Substitutions in an antibody against a Halogranum glutathione S-transferase domain

The antibody covers a surface rich in acidic side chains, made up of the end of a helix, the loop and strand that follow it, and both ends of the target chain. The target is the N-terminal domain of a glutathione S-transferase from Halogranum.

Target sequence: MSDDEPTITLYRLQACPYCERVVRKLQECDVDYRSRFVEPMHSDRNVVKRISGKRSVPAIEDHSTGVTMSESANIVDYLEKTYGGAA

Starting antibody Fv: VH: QVQLVQSGGGVVQPRRSLRLSCAASGFTFSDAAMHWVRQAPGKGLEWVAVIMWSGITKYYADSVKGRFTVSRDNSKNTLYLQMNSLRAEDTSVYYCARLKYTLDEDGRVLRMFDTWGQGTLVTVSS VL: QPVLTQPPSASGSPGQRVTISCSGSSSNIGSNGVNWYQQLPGTAPKLLIYSNNRRASGVPDRFSGSKSGTSASLAISGLQSEDEAVYYCAARDSIRRSVWVFGGGTKLTVL

This is the structural model for those sequences.
Amino acid sequence: MSDDEPTITLYRLQACPYCERVVRKLQECDVDYRSRFVEPMHSDRNVVKRISGKRSVPAIEDHSTGVTMSESANIVDYLEKTYGGAA
Amino acid sequence: QVQLVQSGGGVVQPRRSLRLSCAASGFTFSDAAMHWVRQAPGKGLEWVAVIMWSGITKYYADSVKGRFTVSRDNSKNTLYLQMNSLRAEDTSVYYCARLKYTLDEDGRVLRMFDTWGQGTLVTVSS
Amino acid sequence: QPVLTQPPSASGSPGQRVTISCSGSSSNIGSNGVNWYQQLPGTAPKLLIYSNNRRASGVPDRFSGSKSGTSASLAISGLQSEDEAVYYCAARDSIRRSVWVFGGGTKLTVL
Repeated sequence: MSDDEPTITLYRLQACPYCERVVRKLQECDVDYRSRFVEPMHSDRNVVKRISGKRSVPAIEDHSTGVTMSESANIVDYLEKTYGGAA
Repeated sequence: QVQLVQSGGGVVQPRRSLRLSCAASGFTFSDAAMHWVRQAPGKGLEWVAVIMWSGITKYYADSVKGRFTVSRDNSKNTLYLQMNSLRAEDTSVYYCARLKYTLDEDGRVLRMFDTWGQGTLVTVSS
Repeated sequence: QPVLTQPPSASGSPGQRVTISCSGSSSNIGSNGVNWYQQLPGTAPKLLIYSNNRRASGVPDRFSGSKSGTSASLAISGLQSEDEAVYYCAARDSIRRSVWVFGGGTKLTVL
């Protein structure tokens, strides 16, 4: 049951330095997550717009808290506050 | 080729200290979580400690907490285990291991100890 | 005491099928992928299976794994003398993320 839904979905691009910062933080906190690679064209990212209010990546959806957000600095701060340490 | 080469170890008296080293090659060391796992003679594997890629986040098994310190030097691609206040029950072969992260076809993270060092024997006896 | 429970031994004749069980809890096997490690005498452990049923590179397809609830199983078909080893299951703990737990190991003897 819970194996079908990770704690966090990360919307990202390949070779995106800001996305990699979020991945590193997810790994540091050892949070279970899924990466969804979105369309390279900013205009084609309707799903990201719907969850975060912006078409930019990285963006996350936290399925355990209901939080959604974008901007790598915001996401890193959120992950640290929510999952920092062994939780 | 991914490789972990261990050094250190030996015979030491109780309450003394020893530092183990694990030199990494063939991968980007600073991107990996590194673990220590030990095996007492004739016994099974026991997880000991982890240090995350940044060197900041560390966790220990209850049996070693307060006595062992894991550390890493990312500029030297080397993992360390400082073992203080050694006890007879710490006698073991100590392995370093890399925890690899990969994504499955659905983007879910998968974790496995894909690379192990050769092991280092520590014997604590009087 | 190992957190994951395995039988201490198993045996089979060449060509036969052997299964090795691993029992845990909802916080480890129930919530996380199970890995299996093979340890040949005098050597370091080697990854055999990850994520319940995925074979590591170079592992023959006669090795297979499965998970149901809080239990996992390693199956070895077409048993060969070189399969004589100790087999360990392992899983991450969901409550104390980053902590790993191992089974006590199953010594497989090929008759």

All structures and binding effects here, however plausible, are computed and have not been measured. Numbering runs sequentially along each chain, following no antibody scheme. Antibody residues are marked heavy or light, and all others belong to the target. Each round is compared with the parent, the best design up to that point.

Round 1. In the variant with heavy R111Y and light R97V, the predicted hold on the target is far weaker. In the parent, heavy R111 in CDR-H3 forms salt bridges with D30 and D32, while light R97 in CDR-L3 hydrogen-bonds to the backbone of C29 and Y83. The variant cannot be placed reliably on the target. Removing positive charge beside an acidic loop is a likely cause, though the two effects cannot be separated. The parent stays.

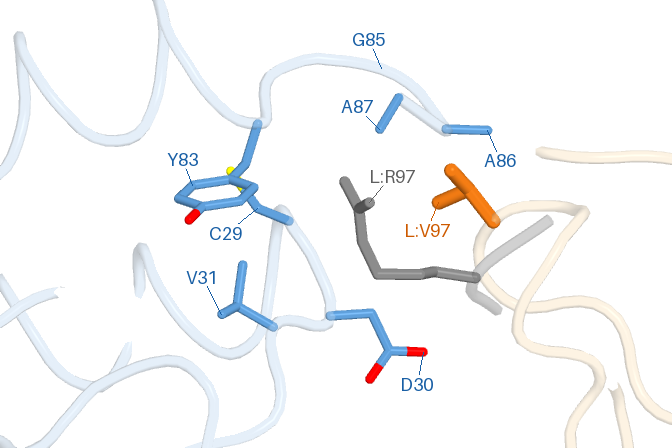
Light R97V overlaid on the parent's pose near target C29, D30 and Y83, with the old side chain gray, the new one orange and target residues blue. These views use one predicted model apiece and draw its polar contacts as dashes; a bond that most other predictions lack is treated as absent in the text.

Round 2. Here is how heavy W53M fares: it is predicted to bind better. This CDR-H2 tryptophan lies against R24 and hydrogen-bonds to its backbone. Methionine rests on Q27 instead, and its own backbone bonds to E28. The slimmer, more flexible side chain may fit the helix end more easily. This variant becomes the parent.

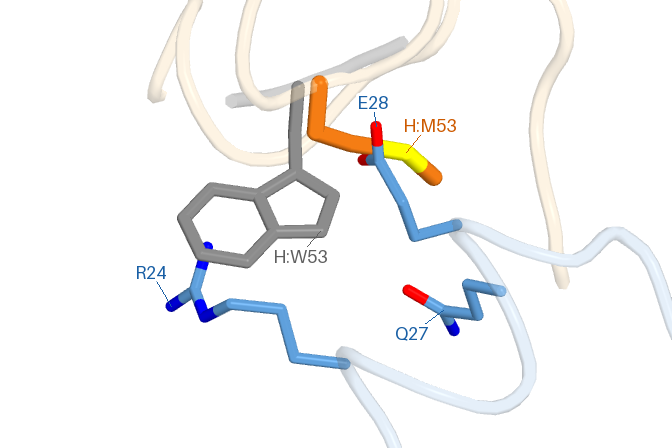
Heavy W53M beside target R24, Q27 and E28.

Round 3. With heavy M53N and light I95N, modelled binding falls far short of the parent's. Heavy M53 covers Q27, whereas light I95 has no lasting target contact. No dependable pose emerges for the variant. A short, polar asparagine may cover the helix poorly, but the light-chain change could also disturb CDR-L3. Neither is kept.

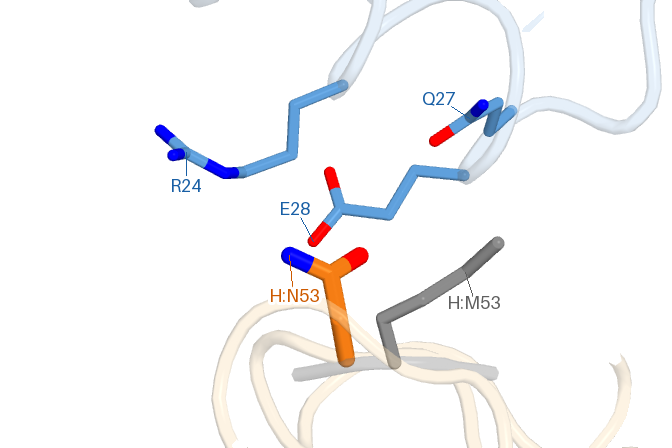
Heavy M53N beside target R24, Q27 and E28.

Round 4. With light S31I, the antibody is expected to bind about as tightly. The CDR-L1 serine only grazes D3, and isoleucine only grazes D4, so the added hydrophobic bulk probably finds little to bury. The parent is retained.

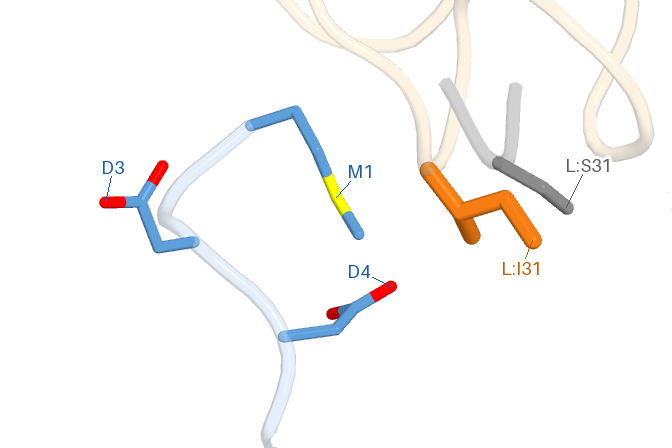
Light S31I near target M1, D3 and D4.

Round 5. As for heavy M52K, the antibody ends up with better predicted binding. This CDR-H2 methionine lies against E28 and D30, a nonpolar side chain between two acids. Lysine forms a salt bridge with D30 and hydrogen-bonds to the Q27 backbone. That charge match appears to outweigh losses elsewhere, including the salt bridge from light R92 to D30. The substitution is carried forward.

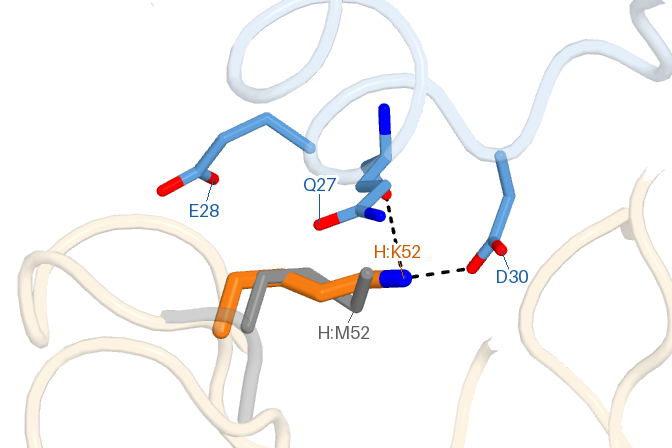
Heavy M52K with target Q27, E28 and D30.

Round 6. For predicted binding, heavy R108P together with heavy R111H is severely detrimental. In the parent's CDR-H3, heavy R108 bonds to the D4 backbone and lies along R34, and heavy R111 pairs with D30 and D32. The variant's position on the target is uncertain. Histidine is shorter than arginine and mostly uncharged, and proline may distort the loop, so either could be responsible. Both are dropped.

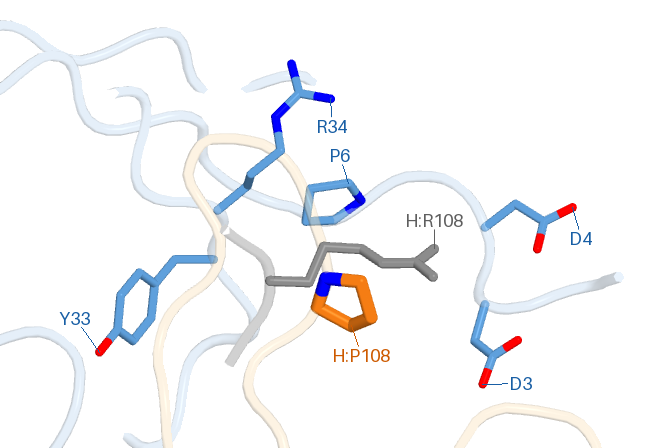
Heavy R108P overlaid on the parent's pose near target D4, P6 and R34.

Round 7. In the light R97I variant, the computed grip on the target is far weaker. Arginine packs against D30 and Y83 and donates hydrogen bonds to the backbone of C29 and Y83, at the ends of two helices. With isoleucine, whose side chain cannot make those bonds, no convincing complex is found. This single change suggests that losing light R97 could alone explain round 1. The parent stands.

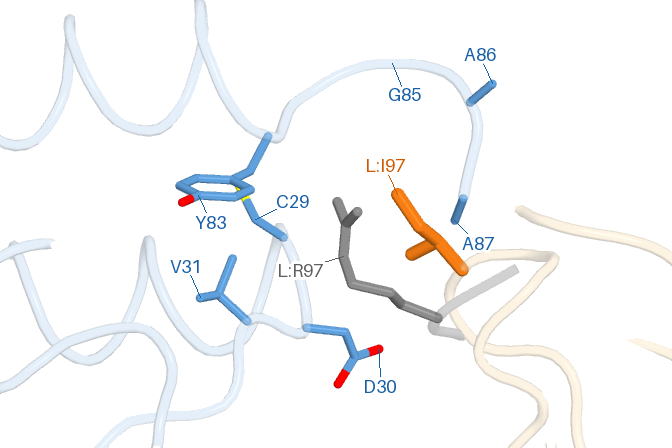
Light R97I overlaid on the parent's pose near target C29, D30 and Y83.

Round 8. Here is the result for heavy M53Y with heavy L103E: the variant is predicted to bind better. Where methionine touches Q27 and E28, tyrosine lies across R24 and Q27 and hydrogen-bonds to Q27. In CDR-H3, glutamate trades leucine's packing on F37 for a salt bridge with R12 and hydrogen bonds to Y33 and S35. Both gain polar partners, so neither can take sole credit. Both enter the parent.

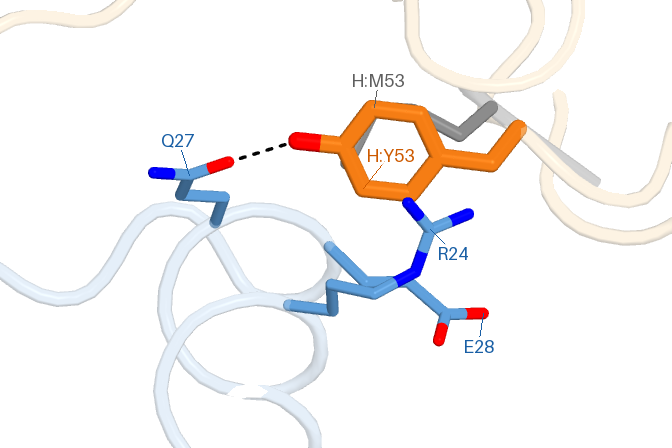
Heavy M53Y beside target R24, Q27 and E28.

Round 9. The light S98G variant underperforms the parent in predicted binding. The CDR-L3 serine hydrogen-bonds to D30, which glycine can reach only through its backbone. Heavy Y101 also loses its bond to D30, and light R97 its bond to the D30 backbone, suggesting that serine helps organize this cluster. Serine stays.

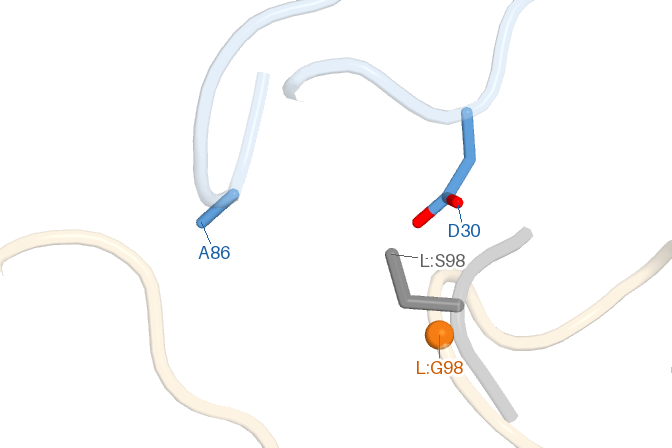
Light S98G near target D30 and A86.

Round 10. With heavy Y101K, the antibody is expected to bind far less tightly. This CDR-H3 tyrosine packs on Q27 and hydrogen-bonds to both the Q27 backbone and D30. Lysine offers only a salt bridge with D30, and heavy Y53 also loses hold of Q27. With heavy K52 and heavy R111 already serving D30, another charge probably cannot make up for the ring. The parent is unchanged.

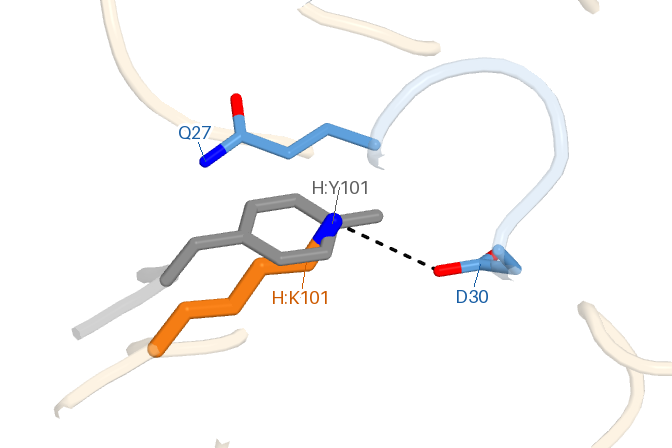
Heavy Y101K with target Q27 and D30.

Round 11. As for heavy D106S, predicted binding ends up much as before. Aspartate and serine alike only brush R34 and S35, so this CDR-H3 charge seems to contribute little despite the nearby arginine. The substitution is not adopted.

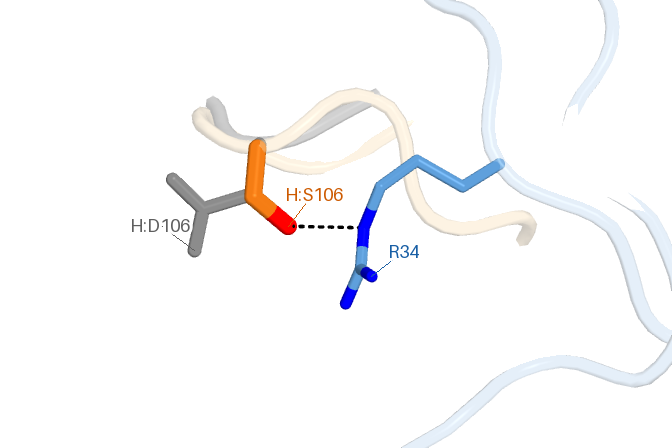
Heavy D106S near target R34.

Round 12. As far as modelled binding goes, heavy E103W with heavy G107V is strongly detrimental. Tryptophan gives up glutamate's bonds to R12, Y33 and S35 and makes only glancing contact with Q27 and Y33. Valine preserves glycine's backbone hydrogen bond with S35 and adds packing there. The lost polar network is the likelier cause, although valine could also strain the loop. Both are discarded.

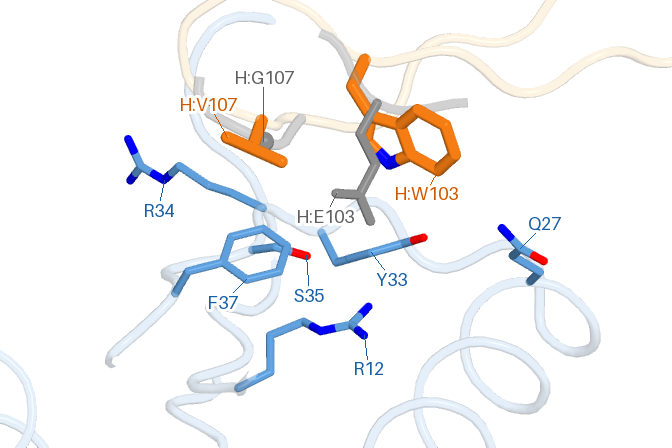
Heavy G107V and heavy E103W near target R12, Y33, S35 and F37.

Round 13. In the light G30P variant, the predicted hold on the target is essentially unchanged. Either residue sits in CDR-L1 at the edge of the interface, just reaching D3. Heavy Y53 shifts from Q27 to a bond with the R24 backbone at no apparent cost. The parent remains.

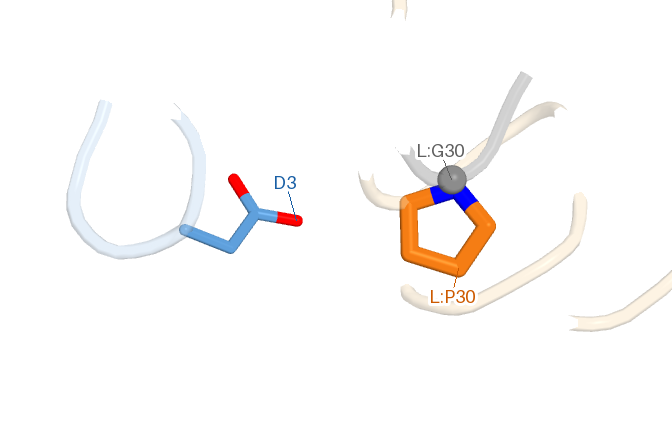
Light G30P near target D3.

Round 14. Here is how heavy E103T with light R92Y turns out: it is predicted to bind far worse. The short threonine keeps none of glutamate's contacts with R12, Y33 and S35. In CDR-L3, tyrosine replaces arginine's salt bridge to D32 with packing and a hydrogen bond to the backbone at D30. Heavy R111 loses D32 too, though heavy R108 picks it up. Lost charge pairs may explain the result, but neither substitution is isolated, and neither is kept.

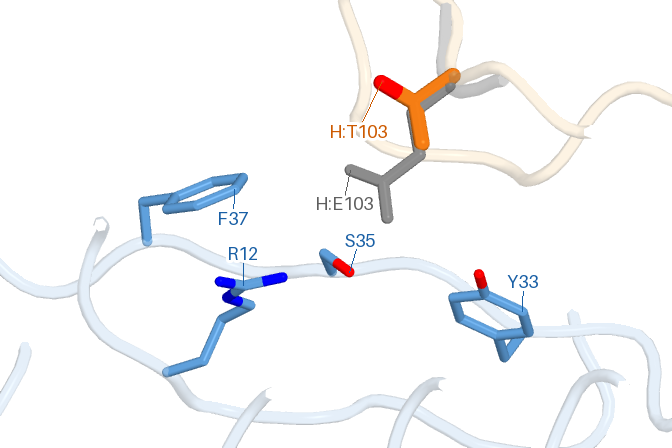
Heavy E103T near target R12, Y33, S35 and F37.

Round 15. The heavy V109L variant parallels the parent in computed binding. Both CDR-H3 residues pack on Y33 and pair with it backbone to backbone, while only valine also touches D32. The main-chain bond may matter more than the exact shape of the side chain. Valine stays.

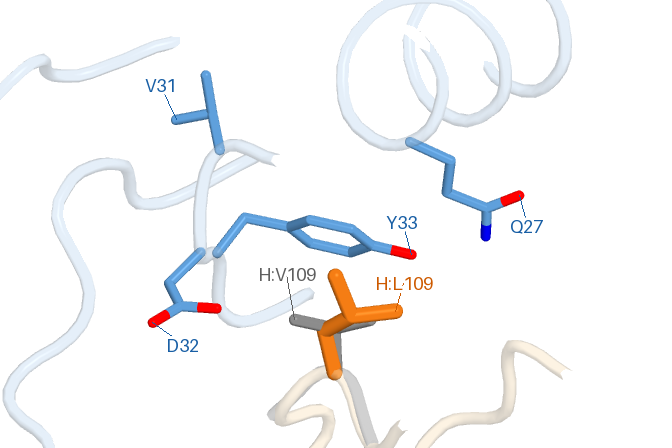
Heavy V109L beside target Q27, D32 and Y33.

The best design is the one from round 8, which differs from the start by heavy M52K, W53Y and L103E. It is predicted to bind far better than the starting antibody, and its interface is modelled with confidence.

Final antibody Fv: VH: QVQLVQSGGGVVQPRRSLRLSCAASGFTFSDAAMHWVRQAPGKGLEWVAVIKYSGITKYYADSVKGRFTVSRDNSKNTLYLQMNSLRAEDTSVYYCARLKYTEDEDGRVLRMFDTWGQGTLVTVSS VL: QPVLTQPPSASGSPGQRVTISCSGSSSNIGSNGVNWYQQLPGTAPKLLIYSNNRRASGVPDRFSGSKSGTSASLAISGLQSEDEAVYYCAARDSIRRSVWVFGGGTKLTVL

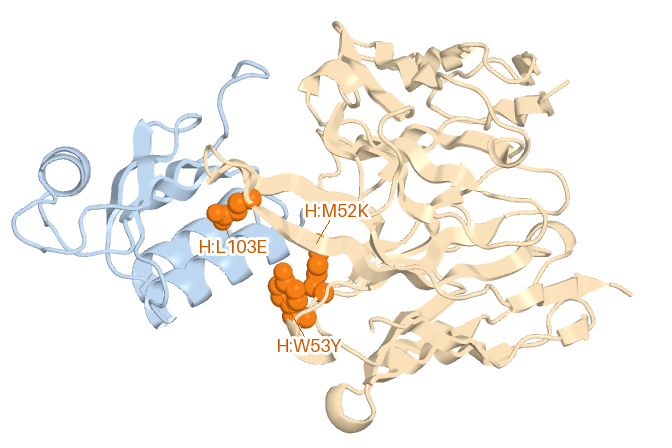
The final complex, with the target pale blue, the antibody pale orange and side chains that differ from the start as orange spheres.

The predictions favor a binder that surrounds D30 and D32 with positive charges and hydrogen-bond donors, supplied here by heavy K52, heavy R111, light R92 and light S98. Single substitutions give the clearest support to lysine at heavy 52, arginine at light 97, serine at light 98 and tyrosine at heavy 101. The helix around R24 and Q27 appears to suit methionine or tyrosine at heavy 53. Along the strand, the favored design pairs heavy G107 and V109 with the target backbone and presents heavy E103 to R12, Y33 and S35, although that glutamate is only ever changed alongside another residue.

The predictions argue against branched hydrophobic residues at light 97, against trading the heavy Y101 ring for another positive charge, and, less directly, against removing heavy R111 or E103. The changes tried at the margins, at light 30, light 31 and heavy 106, make little predicted difference.